A tyrosine on a loop of the target, next to a glutamate, was the most distinctive residue of the site addressed by this nanobody. The target was a scavenger receptor cysteine-rich (SRCR) domain from Patiria pectinifera. All structures and effects reported here were computed, and real binding may differ.

Target sequence: LRLAGGRTPLEGRVEVFHDGQWGTVCDDGWDLLDAKVVCTQLGNYEALSAKCCANFGQGTGPILIDGLACNGNEDLIEDCRHEGWGSHNCQHYEDAGVVCT

Starting nanobody: QVQLVESGGGLVQPGGSLRLSCVASGFTYIVISDNWFRQAPGKEREFVAGVSVVNGATYYADSVKGRFTVSRDDAKNTVYLQMNSLKPEDTGVYYCKRKDSVYNRVLWGQGTQVTVSS

This is the structural model for those sequences.
Amino acid sequence: LRLAGGRTPLEGRVEVFHDGQWGTVCDDGWDLLDAKVVCTQLGNYEALSAKCCANFGQGTGPILIDGLACNGNEDLIEDCRHEGWGSHNCQHYEDAGVVCT
Amino acid sequence: QVQLVESGGGLVQPGGSLRLSCVASGFTYIVISDNWFRQAPGKEREFVAGVSVVNGATYYADSVKGRFTVSRDDAKNTVYLQMNSLKPEDTGVYYCKRKDSVYNRVLWGQGTQVTVSS
Repeated sequence: LRLAGGRTPLEGRVEVFHDGQWGTVCDDGWDLLDAKVVCTQLGNYEALSAKCCANFGQGTGPILIDGLACNGNEDLIEDCRHEGWGSHNCQHYEDAGVVCT
Repeated sequence: QVQLVESGGGLVQPGGSLRLSCVASGFTYIVISDNWFRQAPGKEREFVAGVSVVNGATYYADSVKGRFTVSRDDAKNTVYLQMNSLKPEDTGVYYCKRKDSVYNRVLWGQGTQVTVSS
């Protein structure tokens, strides 16, 4: 898990590492509960906001997660429900991001 | 409850044109994006064209660039797909997909059949 394209290490496009590749998360259904899991996983940070629409720029790898539905208490983003690795109906202009604090 | 209804599909000869419409009814929230997808028999649903309301940009699959145009009419809460120079490989069910401000939720229409054959 990493953040890319932000002005600080605590903000950016959410990228996950899966099956030897870095990929992005589609913003379909992306909310603050999802952002909370990401920020917690990064270093127990708080989630300030969930960003849609490639707010931090478009990624170039595969879109690995779509329809992420975290409860907010998961330890890892991959423990949240989603459409399956690499299963999506998205384009990179829909890449999800976060702002942690 | 918001519903998306596609129309404008039909049978057309190669080289012809169709204009698809997707009308949203019911509650309307701020639209984030409107997209068109299509699905041929036995294939996965694929992206065709989209418009981001947030930044005003349009996007097209390589297979339709220069032939298809996506647009919106905000007053009618309608998204259009103008399809020109149609080919047999454009045959399929065309769906509209809307993302809105209710936690970036996705809404799908029921689809409209487009058939391109001589």

Residues were numbered sequentially along each chain, without an antibody numbering scheme. At the start, nanobody residues N35, S52 and Y59 contacted that tyrosine, target Y93, while K97 and K99 in CDR3 reached an acidic patch formed by target D27, D28 and E94. Each design was made from the baseline, the best design up to that point, and compared with it.

## Design 1: position 52

Of the baseline and the design with S to W at position 52, the baseline was by far the better predicted binder. This CDR2 serine had rested against target Y93, and with tryptophan the complex could not be modelled reliably. The large indole ring probably did not fit a space suited to serine.

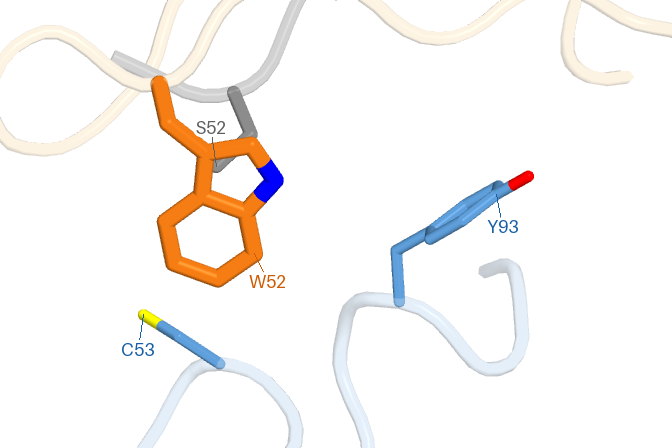
S to W at position 52 near target C53 and Y93, with the old side chain in gray, the new one in orange and target residues in blue. Each close-up shows one of several predicted models, with close polar atoms joined by dashes; the discussion ignores those that don't recur across predictions.

## Design 2: position 50

Grafting G to S at position 50 onto the baseline greatly loosened its predicted grip on the target. The CDR2 glycine had only grazed target Y93, and the serine design had no dependable binding orientation. Even a small side chain may have crowded the tyrosine or disturbed the nanobody's own packing.

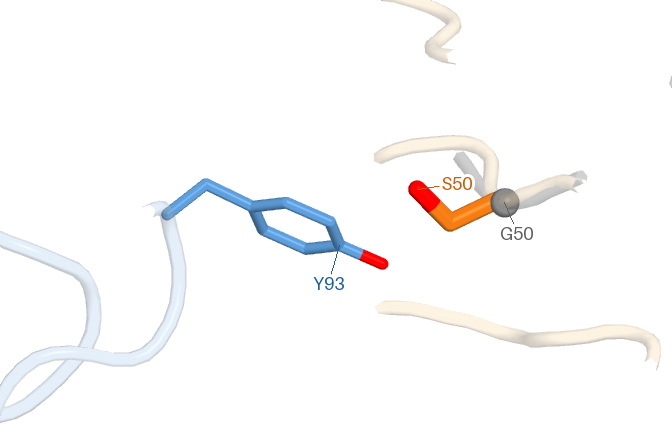
G to S at position 50, overlaid on the baseline pose, with target Y93.

## Design 3: position 59

Changing Y to G at position 59 made predicted binding much weaker. The CDR2 tyrosine had packed against target Y93, and without it the nanobody's placement was uncertain. Glycine offered no replacement for the aromatic ring, which probably left one side of Y93 uncovered.

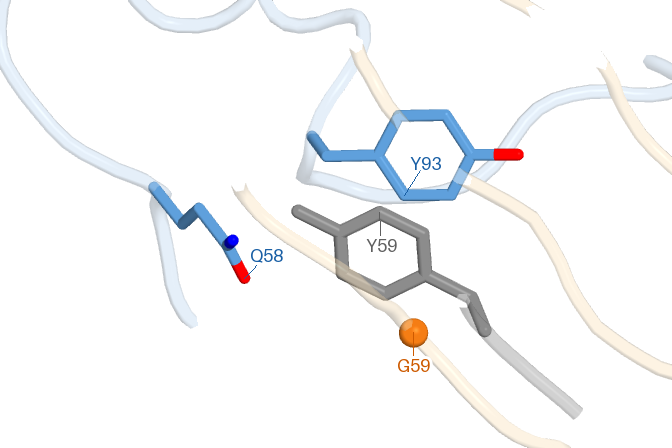
Y to G at position 59, with target Q58 and Y93.

## Design 4: positions 32 and 55

Between the baseline and the design with I to L at position 32 and N to L at position 55, the new design was the better predicted binder. In CDR1, I32 had only brushed target C52 and C53, whereas L32 packed against C53. In CDR2, N55 had lacked a lasting contact, whereas L55 lay against target Y93. Nanobody Y59 also gained a hydrogen bond to target Q58, and nanobody Y103 lost its packing against target D31.

Leucine plausibly suited both the nonpolar cysteine and the aromatic ring, although neither change could be credited alone. Both were carried forward.

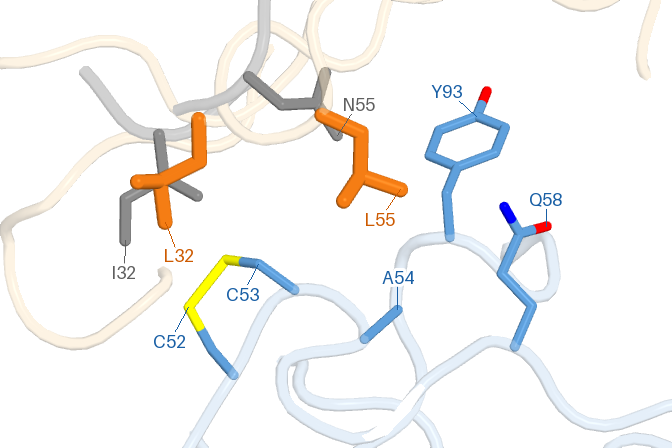
I to L at position 32 and N to L at position 55, with target C52, C53, A54, Q58 and Y93.

## Design 5: position 104

Introducing N to Y at position 104 tightened the predicted hold on the target. The CDR3 asparagine had hydrogen-bonded to the backbone of target D27 and W30. Tyrosine gave up those bonds but kept the backbone-to-backbone bond with target G29, packed against W30 and C52, and hydrogen-bonded to the backbone of A50. Its ring and hydroxyl appeared to suit a nonpolar surface with a polar edge. Y104 joined the baseline.

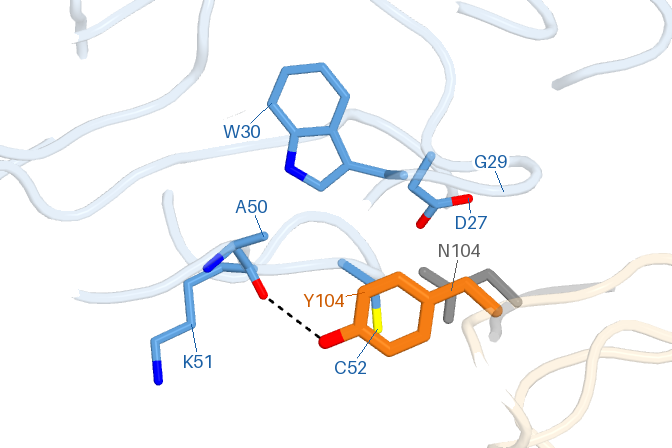
N to Y at position 104, with target D27, G29, W30, A50, K51 and C52.

## Design 6: positions 32 and 59

Combining L to F at position 32 with Y to S at position 59 made predicted binding much weaker. L32 had packed against target C53, while Y59 had covered target Y93 and hydrogen-bonded to Q58. No reliable complex emerged. Serine, like glycine earlier, lacked the ring and reach of tyrosine, but this design could not separate that loss from the added bulk at position 32.

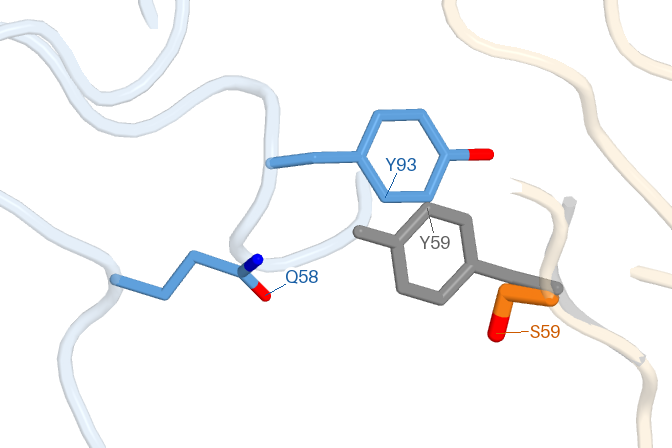
Y to S at position 59, overlaid on the baseline pose, with target Q58 and Y93.

## Design 7: positions 32 and 55

Of the baseline and the design with L to P at position 32 and L to I at position 55, the baseline was expected to bind far better. The leucines had rested on target C53 and Y93 respectively, and their replacement left the binding arrangement unresolved. Proline may have distorted CDR1, or isoleucine, which branches closer to the backbone, may have fitted poorly in CDR2.

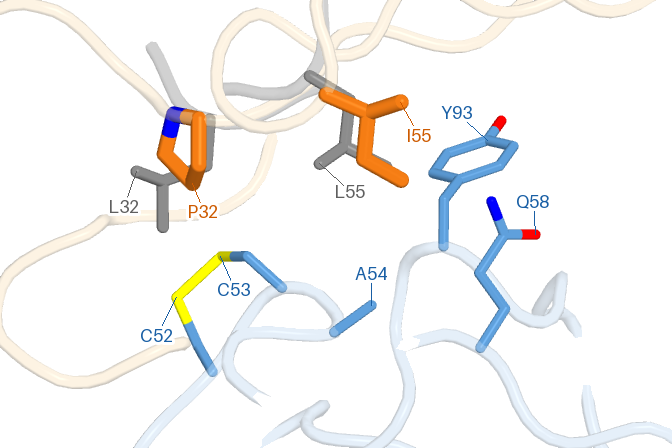
L to P at position 32 and L to I at position 55, with target C52, C53, A54, Q58 and Y93.

## Design 8: position 104

Placing Y to W at position 104 on the baseline sharply loosened its modelled grip. Tryptophan still packed against target W30 and C52 and added packing against A50 and K51, but the hydrogen bonds to the G29 and A50 backbone disappeared. Nanobody L55 gained contact with target Q58, while K99 stopped packing against target D28. The broader nonpolar contact apparently did not compensate for the lost hydrogen bonds.

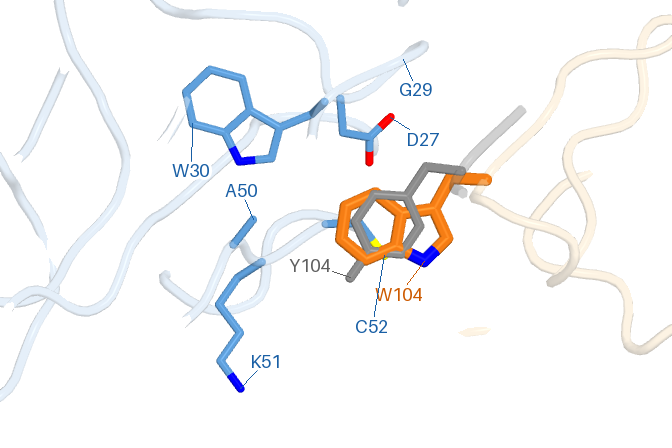
Y to W at position 104, with target D27, G29, W30, A50, K51 and C52.

## Design 9: position 97

Changing K to Y at position 97 greatly weakened predicted binding. The lysine had formed salt bridges with target D28 and E94 and hydrogen bonds with the side chain and backbone of N89. The tyrosine design could not be positioned with confidence. A rigid, neutral ring was probably a poor substitute for a slender chain delivering a compact charge between these partners.

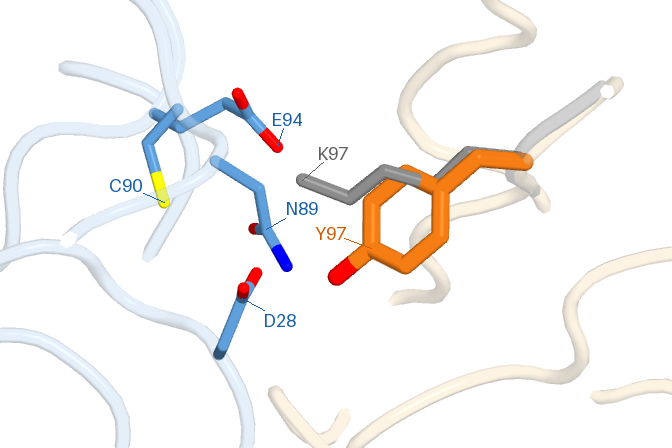
K to Y at position 97, overlaid on the baseline pose, with target D28, N89, C90 and E94.

## Design 10: position 52

Between the baseline and the design with S to Y at position 52, the prediction strongly favored the baseline. Serine had fitted against target Y93, whereas tyrosine yielded no trustworthy complex despite retaining a hydroxyl. Together with the tryptophan result, this suggested too little room for an aromatic ring.

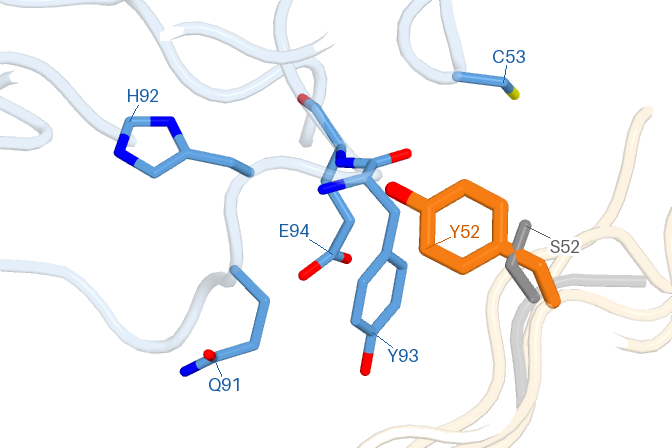
S to Y at position 52, overlaid on the baseline pose, with target C53, Q91, H92, Y93 and E94.

## Design 11: position 32

Grafting L to F at position 32 onto the baseline greatly reduced its predicted hold. Leucine had packed against target C53, and phenylalanine left the nanobody without a well-defined placement, perhaps because the ring was too bulky. This change alone could therefore account for design 6, leaving the separate effect of serine at position 59 unknown.

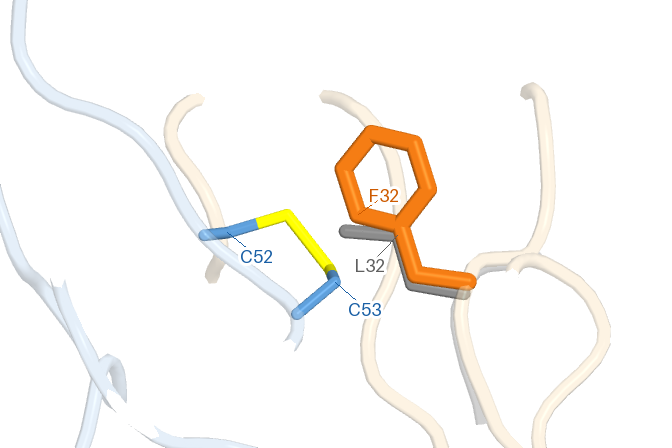
L to F at position 32, with target C52 and C53.

## Design 12: position 97

Changing K to R at position 97 made expected binding much weaker. Arginine kept the positive charge, yet no reliable model emerged to replace the lysine's network with target D28, N89 and E94. Charge alone was evidently insufficient. Like the tyrosine ring, the broad, flat guanidinium group may not have fitted the space around the lysine's tip.

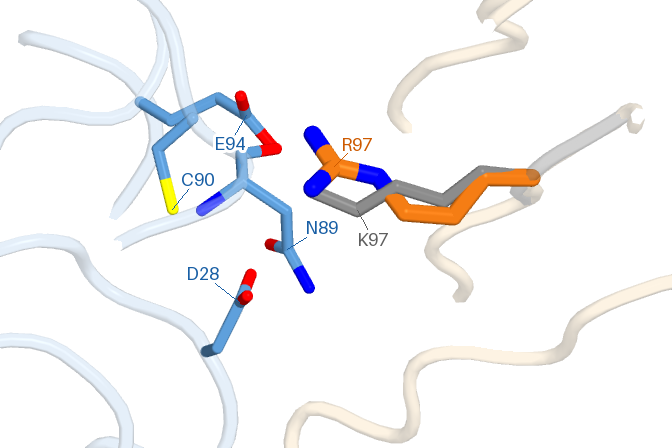
K to R at position 97, overlaid on the baseline pose, with target D28, N89, C90 and E94.

## Design 13: position 33

Of the baseline and the design with S to V at position 33, the valine design was the better predicted binder. The CDR1 serine had made only glancing contact with target Y93 and E94, whereas valine packed against both. Nanobody N35 gained a hydrogen bond to target E94, F47 gained packing against Y93, and K97 against N89. Valine probably filled a small gap and helped its neighbors settle. V33 was carried forward.

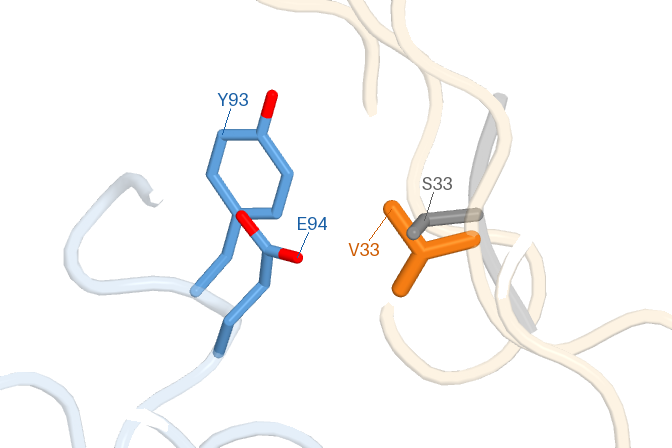
S to V at position 33, with target Y93 and E94.

## Design 14: positions 100 and 101

Introducing D to G at position 100 and S to G at position 101 loosened the predicted grip. Neither CDR3 position contacted the target consistently, before or after. However, nanobody S52 and L55 lost their packing against target Y93, and K97 its packing against N89. Adjacent glycines may have made the loop more flexible and indirectly unsettled the interface.

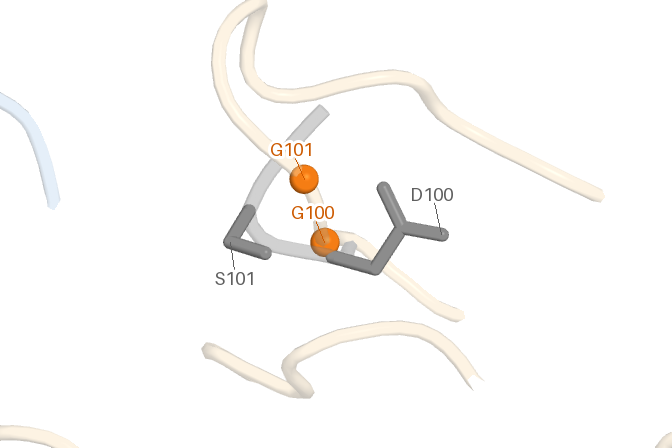
D to G at position 100 and S to G at position 101, with no target residue close enough to show.

## Design 15: position 57

Changing A to K at position 57 made little difference to predicted binding. Neither residue at this CDR2 position maintained contact with the target, so the added charge apparently found no partner. The baseline kept its alanine.

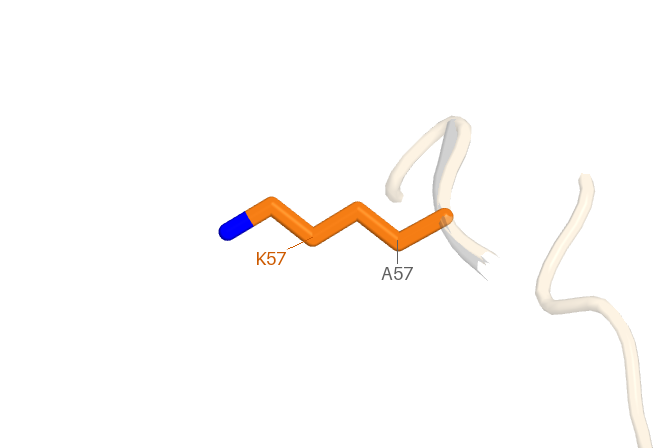
A to K at position 57, with no target residue close enough to show.

## Design 16: position 99

Between the baseline and the design with K to H at position 99, the baseline was much the stronger predicted binder. The lysine had packed against target D27 and D28 and formed salt bridges with both and with E94. With histidine, the binding orientation was uncertain. Being shorter and mostly uncharged at neutral pH, histidine probably could not satisfy this acidic cluster.

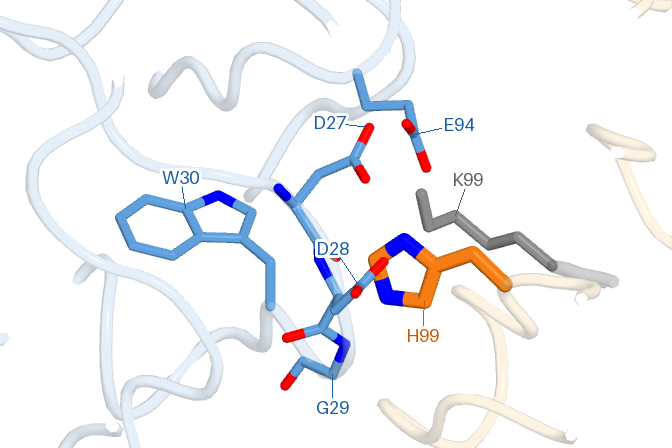
K to H at position 99, overlaid on the baseline pose, with target D27, D28, G29, W30 and E94.

## Design 17: positions 100 and 103

Grafting D to G at position 100 and Y to N at position 103 onto the baseline left its predicted grip essentially unchanged. Position 100 still lacked a persistent contact, and asparagine, like tyrosine, only skimmed target G29 and W30. The tolerance of G100 here suggested that the decline in design 14 involved G101 or the glycine pair. Neither change was kept.

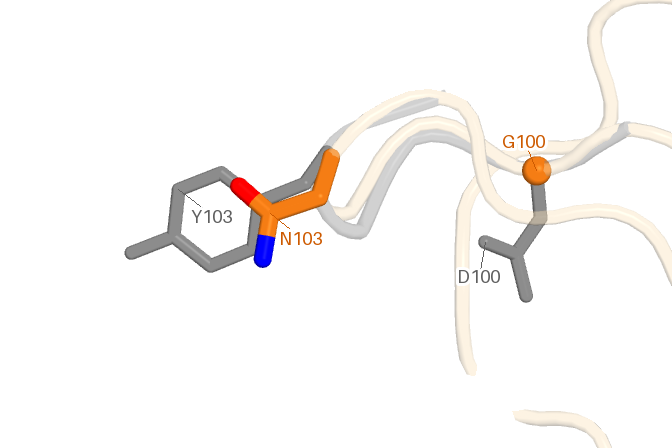
D to G at position 100 and Y to N at position 103, with no target residue close enough to show.

## Overall best design

Design 13 was the best overall, with a confidently modelled interface and much stronger predicted binding than the start. It carried I to L at position 32, S to V at position 33, N to L at position 55 and N to Y at position 104.

Final nanobody: QVQLVESGGGLVQPGGSLRLSCVASGFTYIVLVDNWFRQAPGKEREFVAGVSVVLGATYYADSVKGRFTVSRDDAKNTVYLQMNSLKPEDTGVYYCKRKDSVYYRVLWGQGTQVTVSS

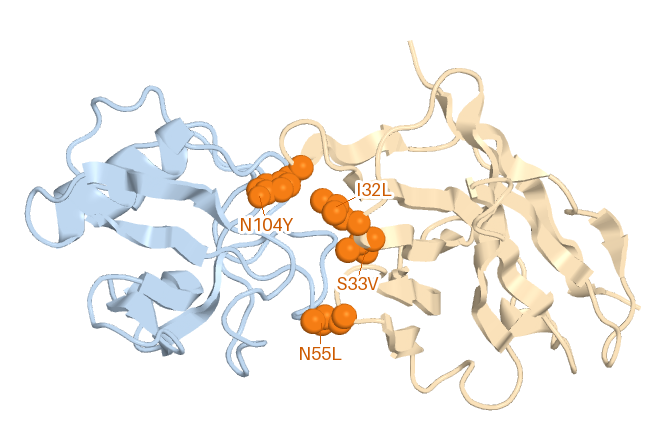
The final complex, with the target in pale blue, the nanobody in pale orange and the side chains that differ from the start as orange spheres.

## What the predictions favored

The predictions favored a close-fitting enclosure around target Y93. On the nanobody, this comprised valine at 33, leucine at 55, tyrosine at 59 and little bulk at 50 and 52, supported by N35 and F47. Leucine at 32, alongside V54, covered target C53, while framework F37 and W108 rested on target N89.

The acidic patch of target D27, D28 and E94 favored lysines at nanobody positions 97 and 99. Beside target W30 and C52, position 104 favored tyrosine, which combined ring packing with hydrogen bonds to the target backbone.

Changes to avoid, according to the predictions, were aromatic rings at 32 and 52, serine at 50, glycine at 59, tryptophan at 104 and replacement of either lysine, even by arginine at 97. Proline at 32 with isoleucine at 55, and paired glycines at 100 and 101, were also disfavored. Positions 57, 100 and 103 appeared more tolerant but offered no predicted gain.